# Editing an antibody against a helix-turn-helix protein

The starting design was an antibody Fv that sat mainly on a short loop and the following helix of its target, an HTH cro/C1-type domain-containing protein from the Terrabacteria group.

Target sequence: MFWGVGKKRSKVGKLIDRMGYTQEDLAKASKVSRNTVSKICSDPDYLPSGSVIKKIMKAIRKIDEGAKTEDYFDI

Starting design: VH: EVTLKESGPALVKPTQTLTLTCTFSGFSSSRNWLRIGWIRQPPGKALEWLANINVWDNEYYNPSLKNRLTISKDTSKNQVVLTMTNMDPVDTATYYCARLFGYLIDVWGQGTMVTVSS VL: DIQMTQSPSSLSASVGDRVTITCLASEDIDNELAWYQQKPGKAPKLLIYAADKLESGVPSRFSGSGSGTDYTLTISSLQPEDFATYYCQQYYSSSITFGGGTKVEIK

Structure prediction before any mutation:
Amino acid sequence: MFWGVGKKRSKVGKLIDRMGYTQEDLAKASKVSRNTVSKICSDPDYLPSGSVIKKIMKAIRKIDEGAKTEDYFDI
Amino acid sequence: EVTLKESGPALVKPTQTLTLTCTFSGFSSSRNWLRIGWIRQPPGKALEWLANINVWDNEYYNPSLKNRLTISKDTSKNQVVLTMTNMDPVDTATYYCARLFGYLIDVWGQGTMVTVSS
Amino acid sequence: DIQMTQSPSSLSASVGDRVTITCLASEDIDNELAWYQQKPGKAPKLLIYAADKLESGVPSRFSGSGSGTDYTLTISSLQPEDFATYYCQQYYSSSITFGGGTKVEIK
Repeated sequence: MFWGVGKKRSKVGKLIDRMGYTQEDLAKASKVSRNTVSKICSDPDYLPSGSVIKKIMKAIRKIDEGAKTEDYFDI
Repeated sequence: EVTLKESGPALVKPTQTLTLTCTFSGFSSSRNWLRIGWIRQPPGKALEWLANINVWDNEYYNPSLKNRLTISKDTSKNQVVLTMTNMDPVDTATYYCARLFGYLIDVWGQGTMVTVSS
Repeated sequence: DIQMTQSPSSLSASVGDRVTITCLASEDIDNELAWYQQKPGKAPKLLIYAADKLESGVPSRFSGSGSGTDYTLTISSLQPEDFATYYCQQYYSSSITFGGGTKVEIK
């Protein structure tokens, strides 16, 4: 099963696609706007604010328990 | 291998609340997570999606039925529970539990027939 | 909601016939379209996902095609076990919707 065929994906985008989750799921889980989540998932070079990164990483750790911020973002 | 089994009453009276339980198994030892949902099919008619719930407990409902539906998860029992209020004879259907990948349904339970009559 | 219009609603065919079933979405669904087979008294079974990708174990006589709003399931040479009802499903939107079904009957 695959997601995002033909789309540019960030490391966050690849994770949710591989695990069978959607950008809508992540937006709801992280309480980050759909537009910001879309950019996080689709633009490998986008670096959001520290507070947004914290929210995203909290949601990611539910499905990737040992995840570190540097696994997904260039900081 | 994921397996899904529906349980609940075969007969419900009009106005009563239906409670259906999906018991699932086949989790690997990895950290894979499941999205579980419910679909119904009246006899001889088309499939209709009802609801699903994901690892973050995000709940998704068919907009036409959302006032009547509640989906919840009991992780200690590997169960997902659907309640549907104010049952009517038109709600007579086979109810299926399903595993979803994104919004694609890739594994179906065998279904349980629920008849709503006086 | 994305409406899925499936045609025909039923058809009669003989073993060996080529069968074509169509599914029209009310808006572009970006190939996020699945086909299911359902035999009487049984749960649906996934045949095709992503419009044209065969699920594991599905015979090669089944194929899917289309893009945008227009999608097609083809059975190249109908076999006795293929008499069933077929459904399309869009999974582009979280408001999941199905086509009305196509019953394929023996002539």

All structures and binding outcomes here were computed, not measured. Numbering is sequential along each chain, and antibody residues are marked heavy or light.

Heavy W56 lay against target Y21, D25, A29, A59, K62 and I63. Target D25 formed a salt bridge with heavy R35 and hydrogen bonds with heavy N54 and Y60. Heavy F101 rested on target M19 and G20, while light S94 hydrogen-bonded to target E24.

## Step 1: heavy W33Y/L34K/F101D

Heavy W33Y/L34K/F101D was predicted to weaken binding greatly and was dropped. Heavy position 33 lost its backbone hydrogen bond to target Y21, and heavy K34 settled against target M19 and G20. Heavy F101 had covered those residues, but aspartate only grazed target D17 and G20. No single edit could be blamed.

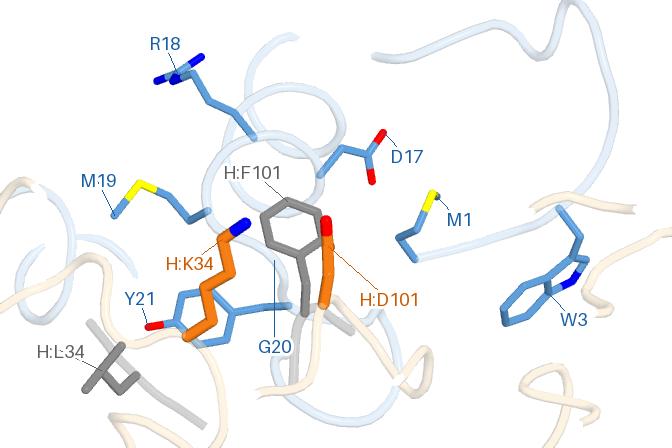
Heavy F101D and L34K near target M19, G20 and Y21, with old side chains gray, new ones orange and target residues blue. The close-ups each come from a single predicted structure, whose polar contacts are dashed; some don't hold up in repeat predictions, and the text doesn't count them.

## Step 2: heavy F101L

On its own, heavy F101L sharply weakened predicted binding, so the starting design stayed. Leucine at this CDR-H3 position lost target M19 and hardly reached G20. Both side chains are hydrophobic, which suggested that the ring's size and flat shape mattered.

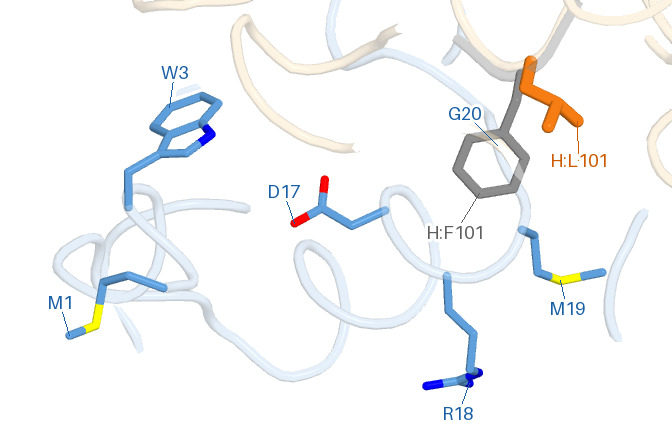
Heavy F101L beside target M19 and G20.

## Step 3: heavy W33I

Heavy W33I was predicted to strengthen binding and gave the best design so far. The backbone hydrogen bond from this CDR-H1 residue to target Y21 gave way to a faint touch. The contacts did not explain the gain.

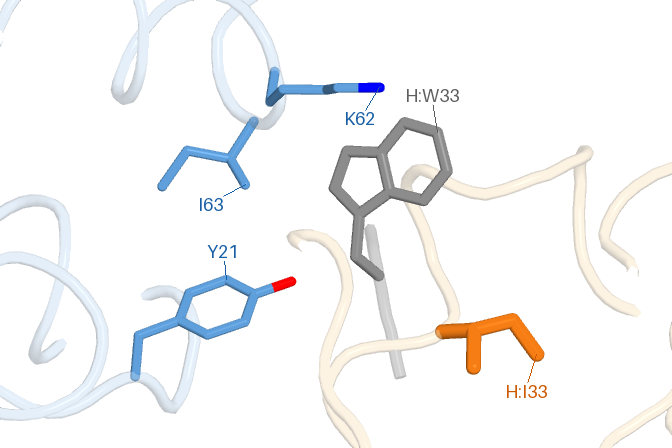
Heavy W33I with target Y21, K62 and I63.

## Step 4: heavy R31A

Modelled binding weakened with heavy R31A, which was set aside. The CDR-H1 arginine had brushed target M19, Y21 and I63, whereas the much shorter alanine made no lasting contact. Even those glancing contacts may have contributed.

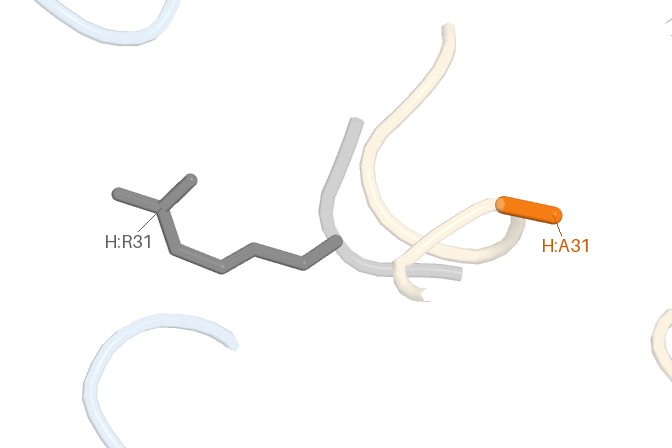
Heavy R31A, with the old binder laid onto the new pose and no target residue near enough to draw.

## Step 5: heavy Y60L

Heavy Y60L was predicted to weaken binding severely and was discarded. In CDR-H2, the tyrosine had pressed against target E24 and K28 and hydrogen-bonded to D25. Leucine, shorter and without a hydroxyl, kept none of this. The hydrogen bond from light S94 to target E24 also disappeared.

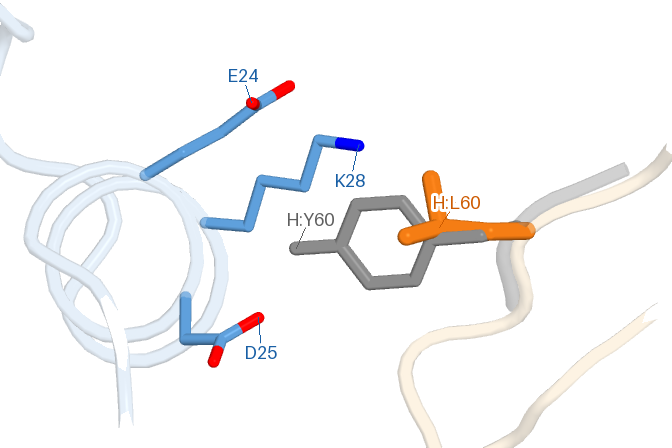
Heavy Y60L facing target E24, D25 and K28.

## Step 6: heavy F101H

Computed binding fell steeply with heavy F101H, so phenylalanine remained. In the best design so far, its ring spread across target M1, F2, R18, M19 and G20. Histidine retained G20 and hydrogen-bonded to the target D17 backbone. The new bond apparently could not repay the packing lost with a smaller, more polar ring.

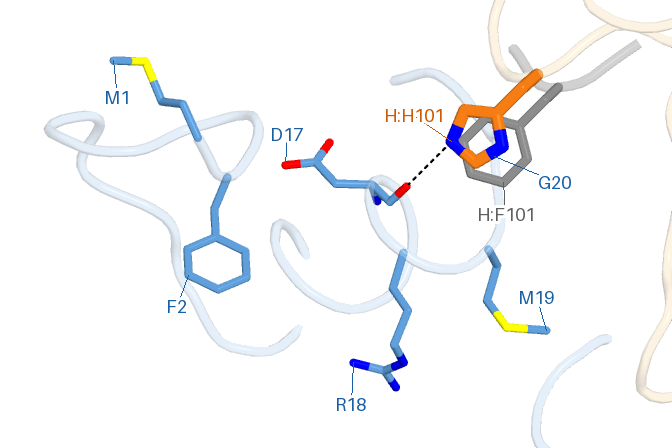
Heavy F101H among target M1, F2 and D17 through G20.

## Step 7: heavy R31T/V55L/F101R

Together, heavy R31T/V55L/F101R were predicted to weaken binding, and none was kept. Heavy T31 gained packing against target M19, which the arginine had only skimmed. However, heavy L55 scarcely met target Y21, where valine had leaned on Y21 and I63, and heavy R101 traded the ring's broad contact for a slight touch on target G20. Those losses plausibly outweighed the gain.

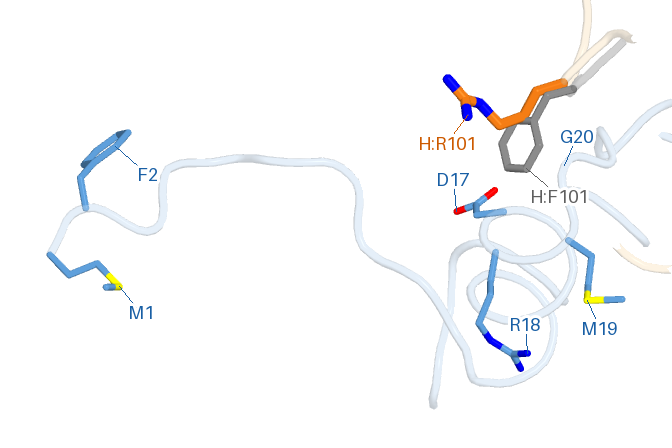
Heavy F101R near target M1, F2, M19 and G20.

## Step 8: heavy F101N

Heavy F101N weakened predicted binding and was left behind. The small, polar asparagine gave up the ring's packing and only grazed target G20. Heavy L34 and N54 gained contacts with target Y21, seemingly too little to compensate.

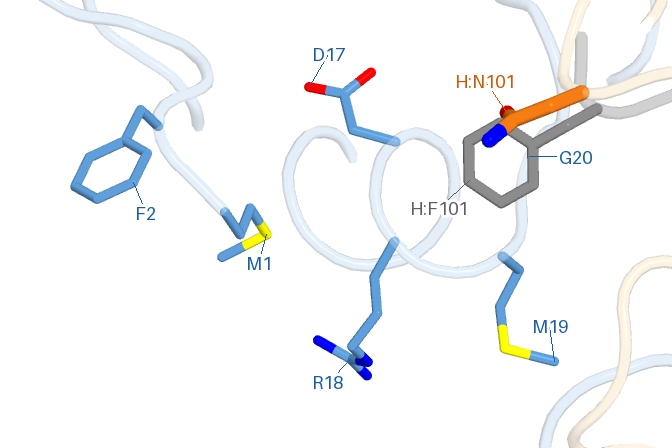
Heavy F101N alongside target R18, M19 and G20.

## Step 9: heavy L34W/N54Y/L104N

Heavy L34W/N54Y/L104N was predicted to weaken binding greatly and was not adopted. Beforehand, heavy L34 had rested on target M19 and Y21, heavy N54 had hydrogen-bonded to target D25, and heavy L104 had lain against target F2. The edited antibody could not be placed reliably, so its contacts were unknown. Crowding by the larger rings was one possible cause.

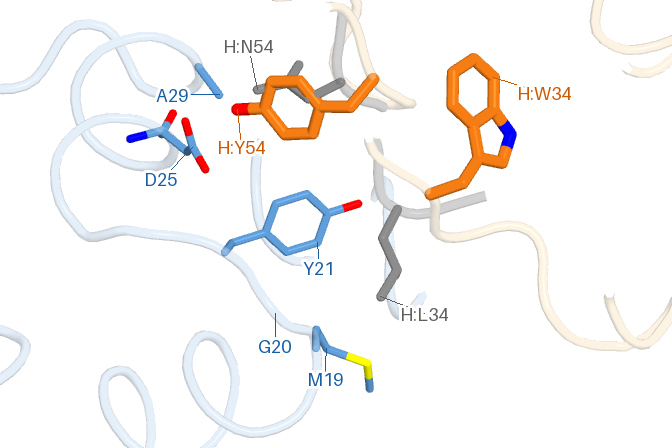
Heavy N54Y and L34W with target M19, Y21 and D25.

## Step 10: heavy Y103N

Predicted binding strengthened with heavy Y103N, which joined heavy W33I in the best design so far. The CDR-H3 tyrosine had hydrogen-bonded to target T22 and E24, while asparagine just brushed T22. Elsewhere, heavy L34 gained a backbone hydrogen bond to target Y21 and heavy V55 reached target K62, although heavy F101 lost target M19. The local losses did not explain the improvement, but the smaller residue may have let the loops settle differently.

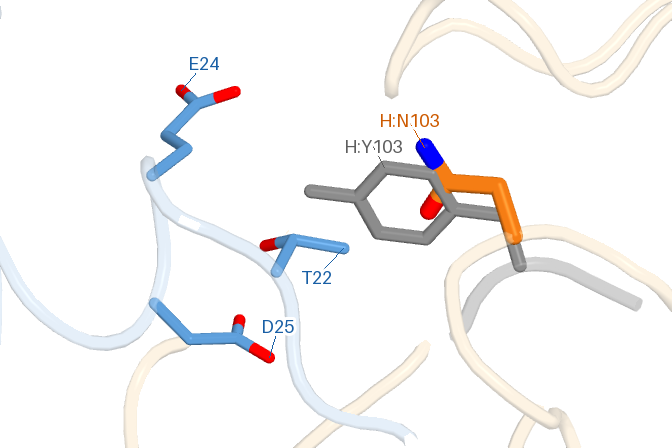
Heavy Y103N beside target T22, E24 and D25.

## Step 11: heavy G102S

Heavy G102S left predicted binding essentially unchanged, and glycine was retained. Either residue made the same backbone-to-backbone hydrogen bond with target G20. Such a bond needs no side chain, which probably explained the tolerance.

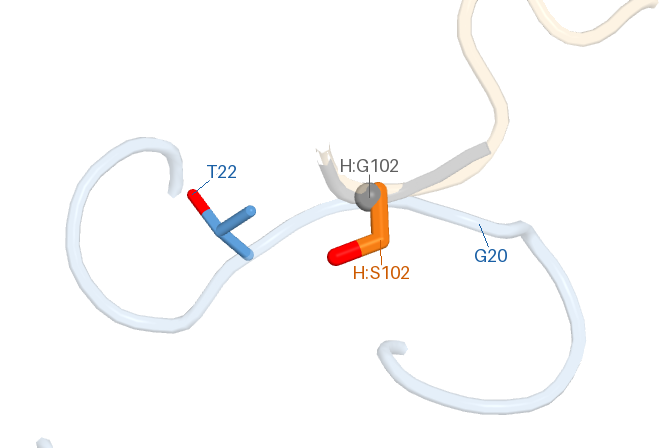
Heavy G102S next to target G20 and T22.

## Step 12: heavy Y60N

Heavy Y60N was predicted to weaken binding sharply and was dropped. Asparagine hydrogen-bonded to target K28 but surrendered tyrosine's packing on E24 and K28 and its bonds to the D25 side chain and backbone. Taken with the leucine result, this suggested that the site needed a long ring with a polar tip.

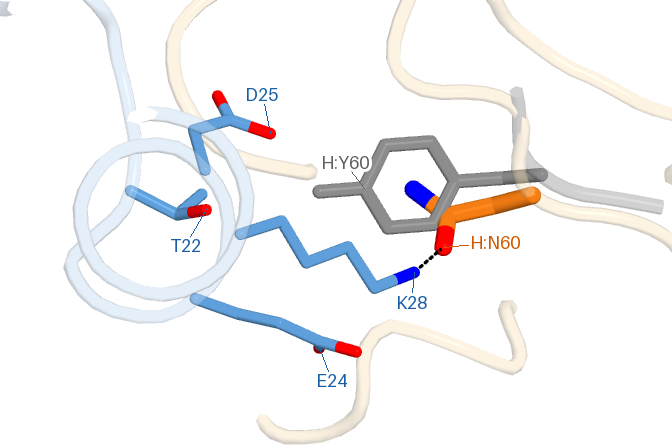
Heavy Y60N opposite target E24, D25 and K28.

## Step 13: heavy F101L

Repeated with heavy W33I/Y103N in place, heavy F101L again made modelled binding far weaker and was discarded. Leucine lay against target M1, whereas phenylalanine had covered G20. A new salt bridge between light E32 and target K7 did not rescue the design.

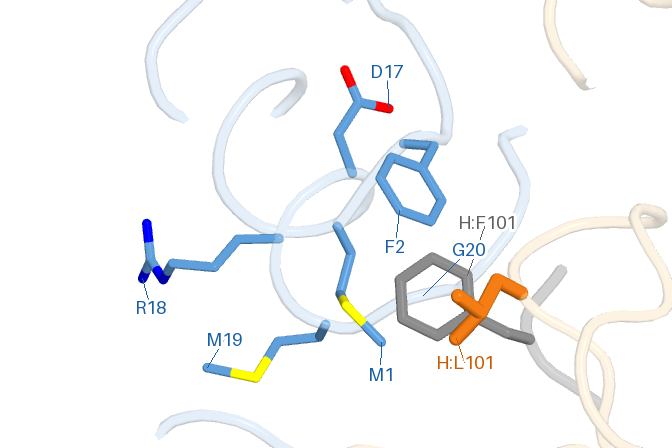
Heavy F101L near target M1, F2 and G20.

## Step 14: heavy F101Y

Predicted binding held about level with heavy F101Y, so the best design so far stood. Tyrosine preserved the packing on target G20 and added hydrogen bonds to the D17 and R18 backbones. Glycine leaves its backbone exposed, and a flat six-membered ring seemed to suit that surface, with little further benefit from a hydroxyl.

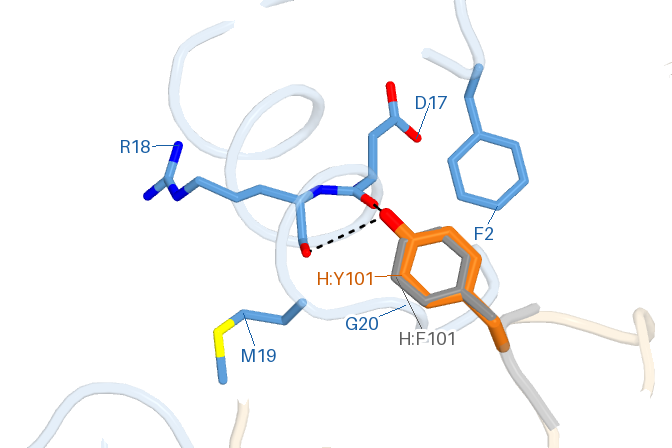
Heavy F101Y with target D17, R18 and G20.

## Step 15: heavy I33Q/N58V and light Y91T

Heavy I33Q/N58V with light Y91T was predicted to strengthen binding, and all three edits were carried forward. Heavy Q33 kept the packing that isoleucine had by then made on target M19, adding a hydrogen bond to the target R18 backbone. In CDR-H2, heavy V58 gave up a bond to the target D25 backbone but extended its packing from K28 to A29, a reasonable match for a small hydrophobic side chain.

Light position 91 had no stable target contact before or after. Heavy N32 also gained packing on target I63, as did heavy Y60 on target D25. The credit could not be assigned to any one edit.

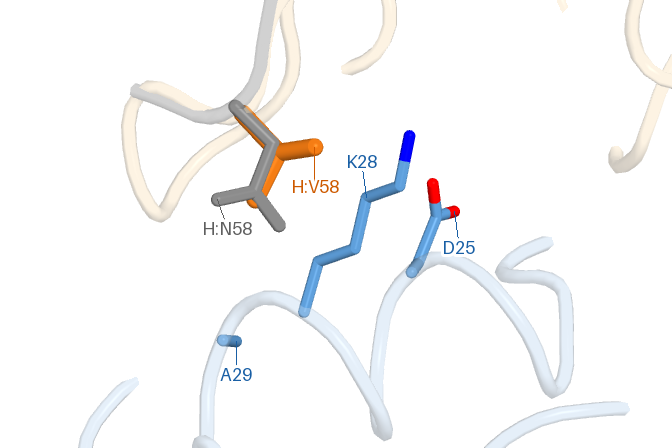
Heavy N58V beside target D25, K28 and A29.

## Step 16: heavy V58Q

Heavy V58Q was predicted to weaken binding, so valine stayed. Glutamine held on to target K28 but lost A29. Packing also vanished between heavy N32 and target I63, heavy N54 and target Y21, and heavy Y60 and target D25. The longer, polar side chain may have disturbed how the neighbouring residues sat.

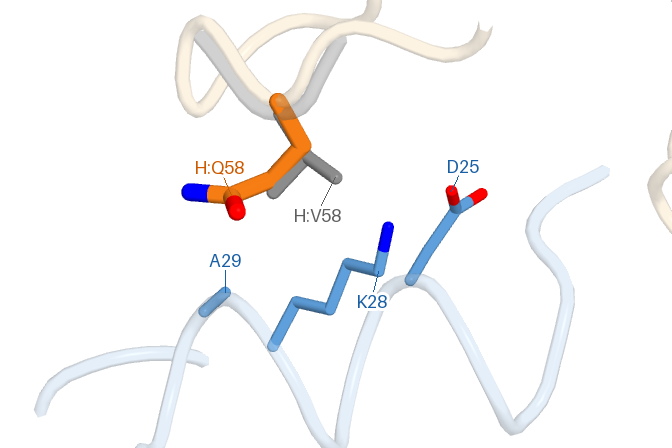
Heavy V58Q facing target D25, K28 and A29.

## The final design

The best design overall came from step 15 and carried heavy W33Q/N58V/Y103N and light Y91T. It was predicted to bind far more strongly than the start, with a confidently modelled interface.

Final sequence: VH: EVTLKESGPALVKPTQTLTLTCTFSGFSSSRNQLRIGWIRQPPGKALEWLANINVWDVEYYNPSLKNRLTISKDTSKNQVVLTMTNMDPVDTATYYCARLFGNLIDVWGQGTMVTVSS VL: DIQMTQSPSSLSASVGDRVTITCLASEDIDNELAWYQQKPGKAPKLLIYAADKLESGVPSRFSGSGSGTDYTLTISSLQPEDFATYYCQQTYSSSITFGGGTKVEIK

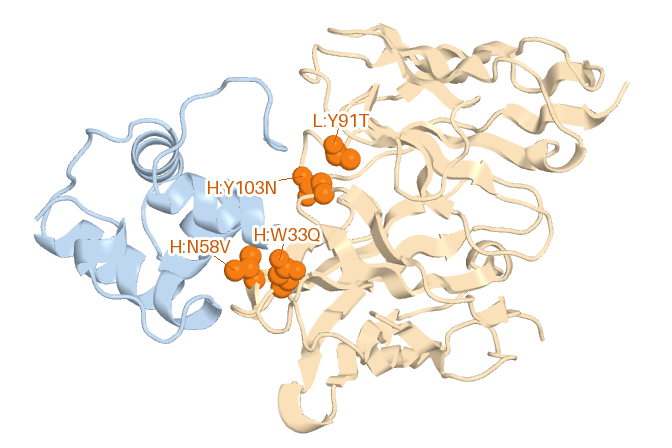
The whole final complex, with the target pale blue, the binder pale orange and side chains that differ from the start as orange spheres.

## What this target wants from a binder

The predictions favored a polar network around target D25, supplied by heavy R35, N54 and Y60, beside the broad packing of heavy W56 from target Y21 to I63. Heavy R35 and W56 were never edited, so their importance was inferred from contacts alone.

The clearest preferences were for tyrosine at heavy 60 and phenylalanine or tyrosine at heavy 101, over target G20. Leucine or asparagine at either site weakened predicted binding, as did histidine at heavy 101, even where new polar contacts formed. The predictions also disfavored trimming heavy R31 to alanine.

Elsewhere, they favored smaller side chains: isoleucine over tryptophan at heavy 33 (with glutamine succeeding in combination), valine over glutamine at heavy 58, and asparagine over tyrosine at heavy 103. Heavy 102 bonded through its backbone and accepted glycine or serine. Above all, the predictions argued against trading the aromatic packing at heavy 60 and 101 for a new hydrogen bond.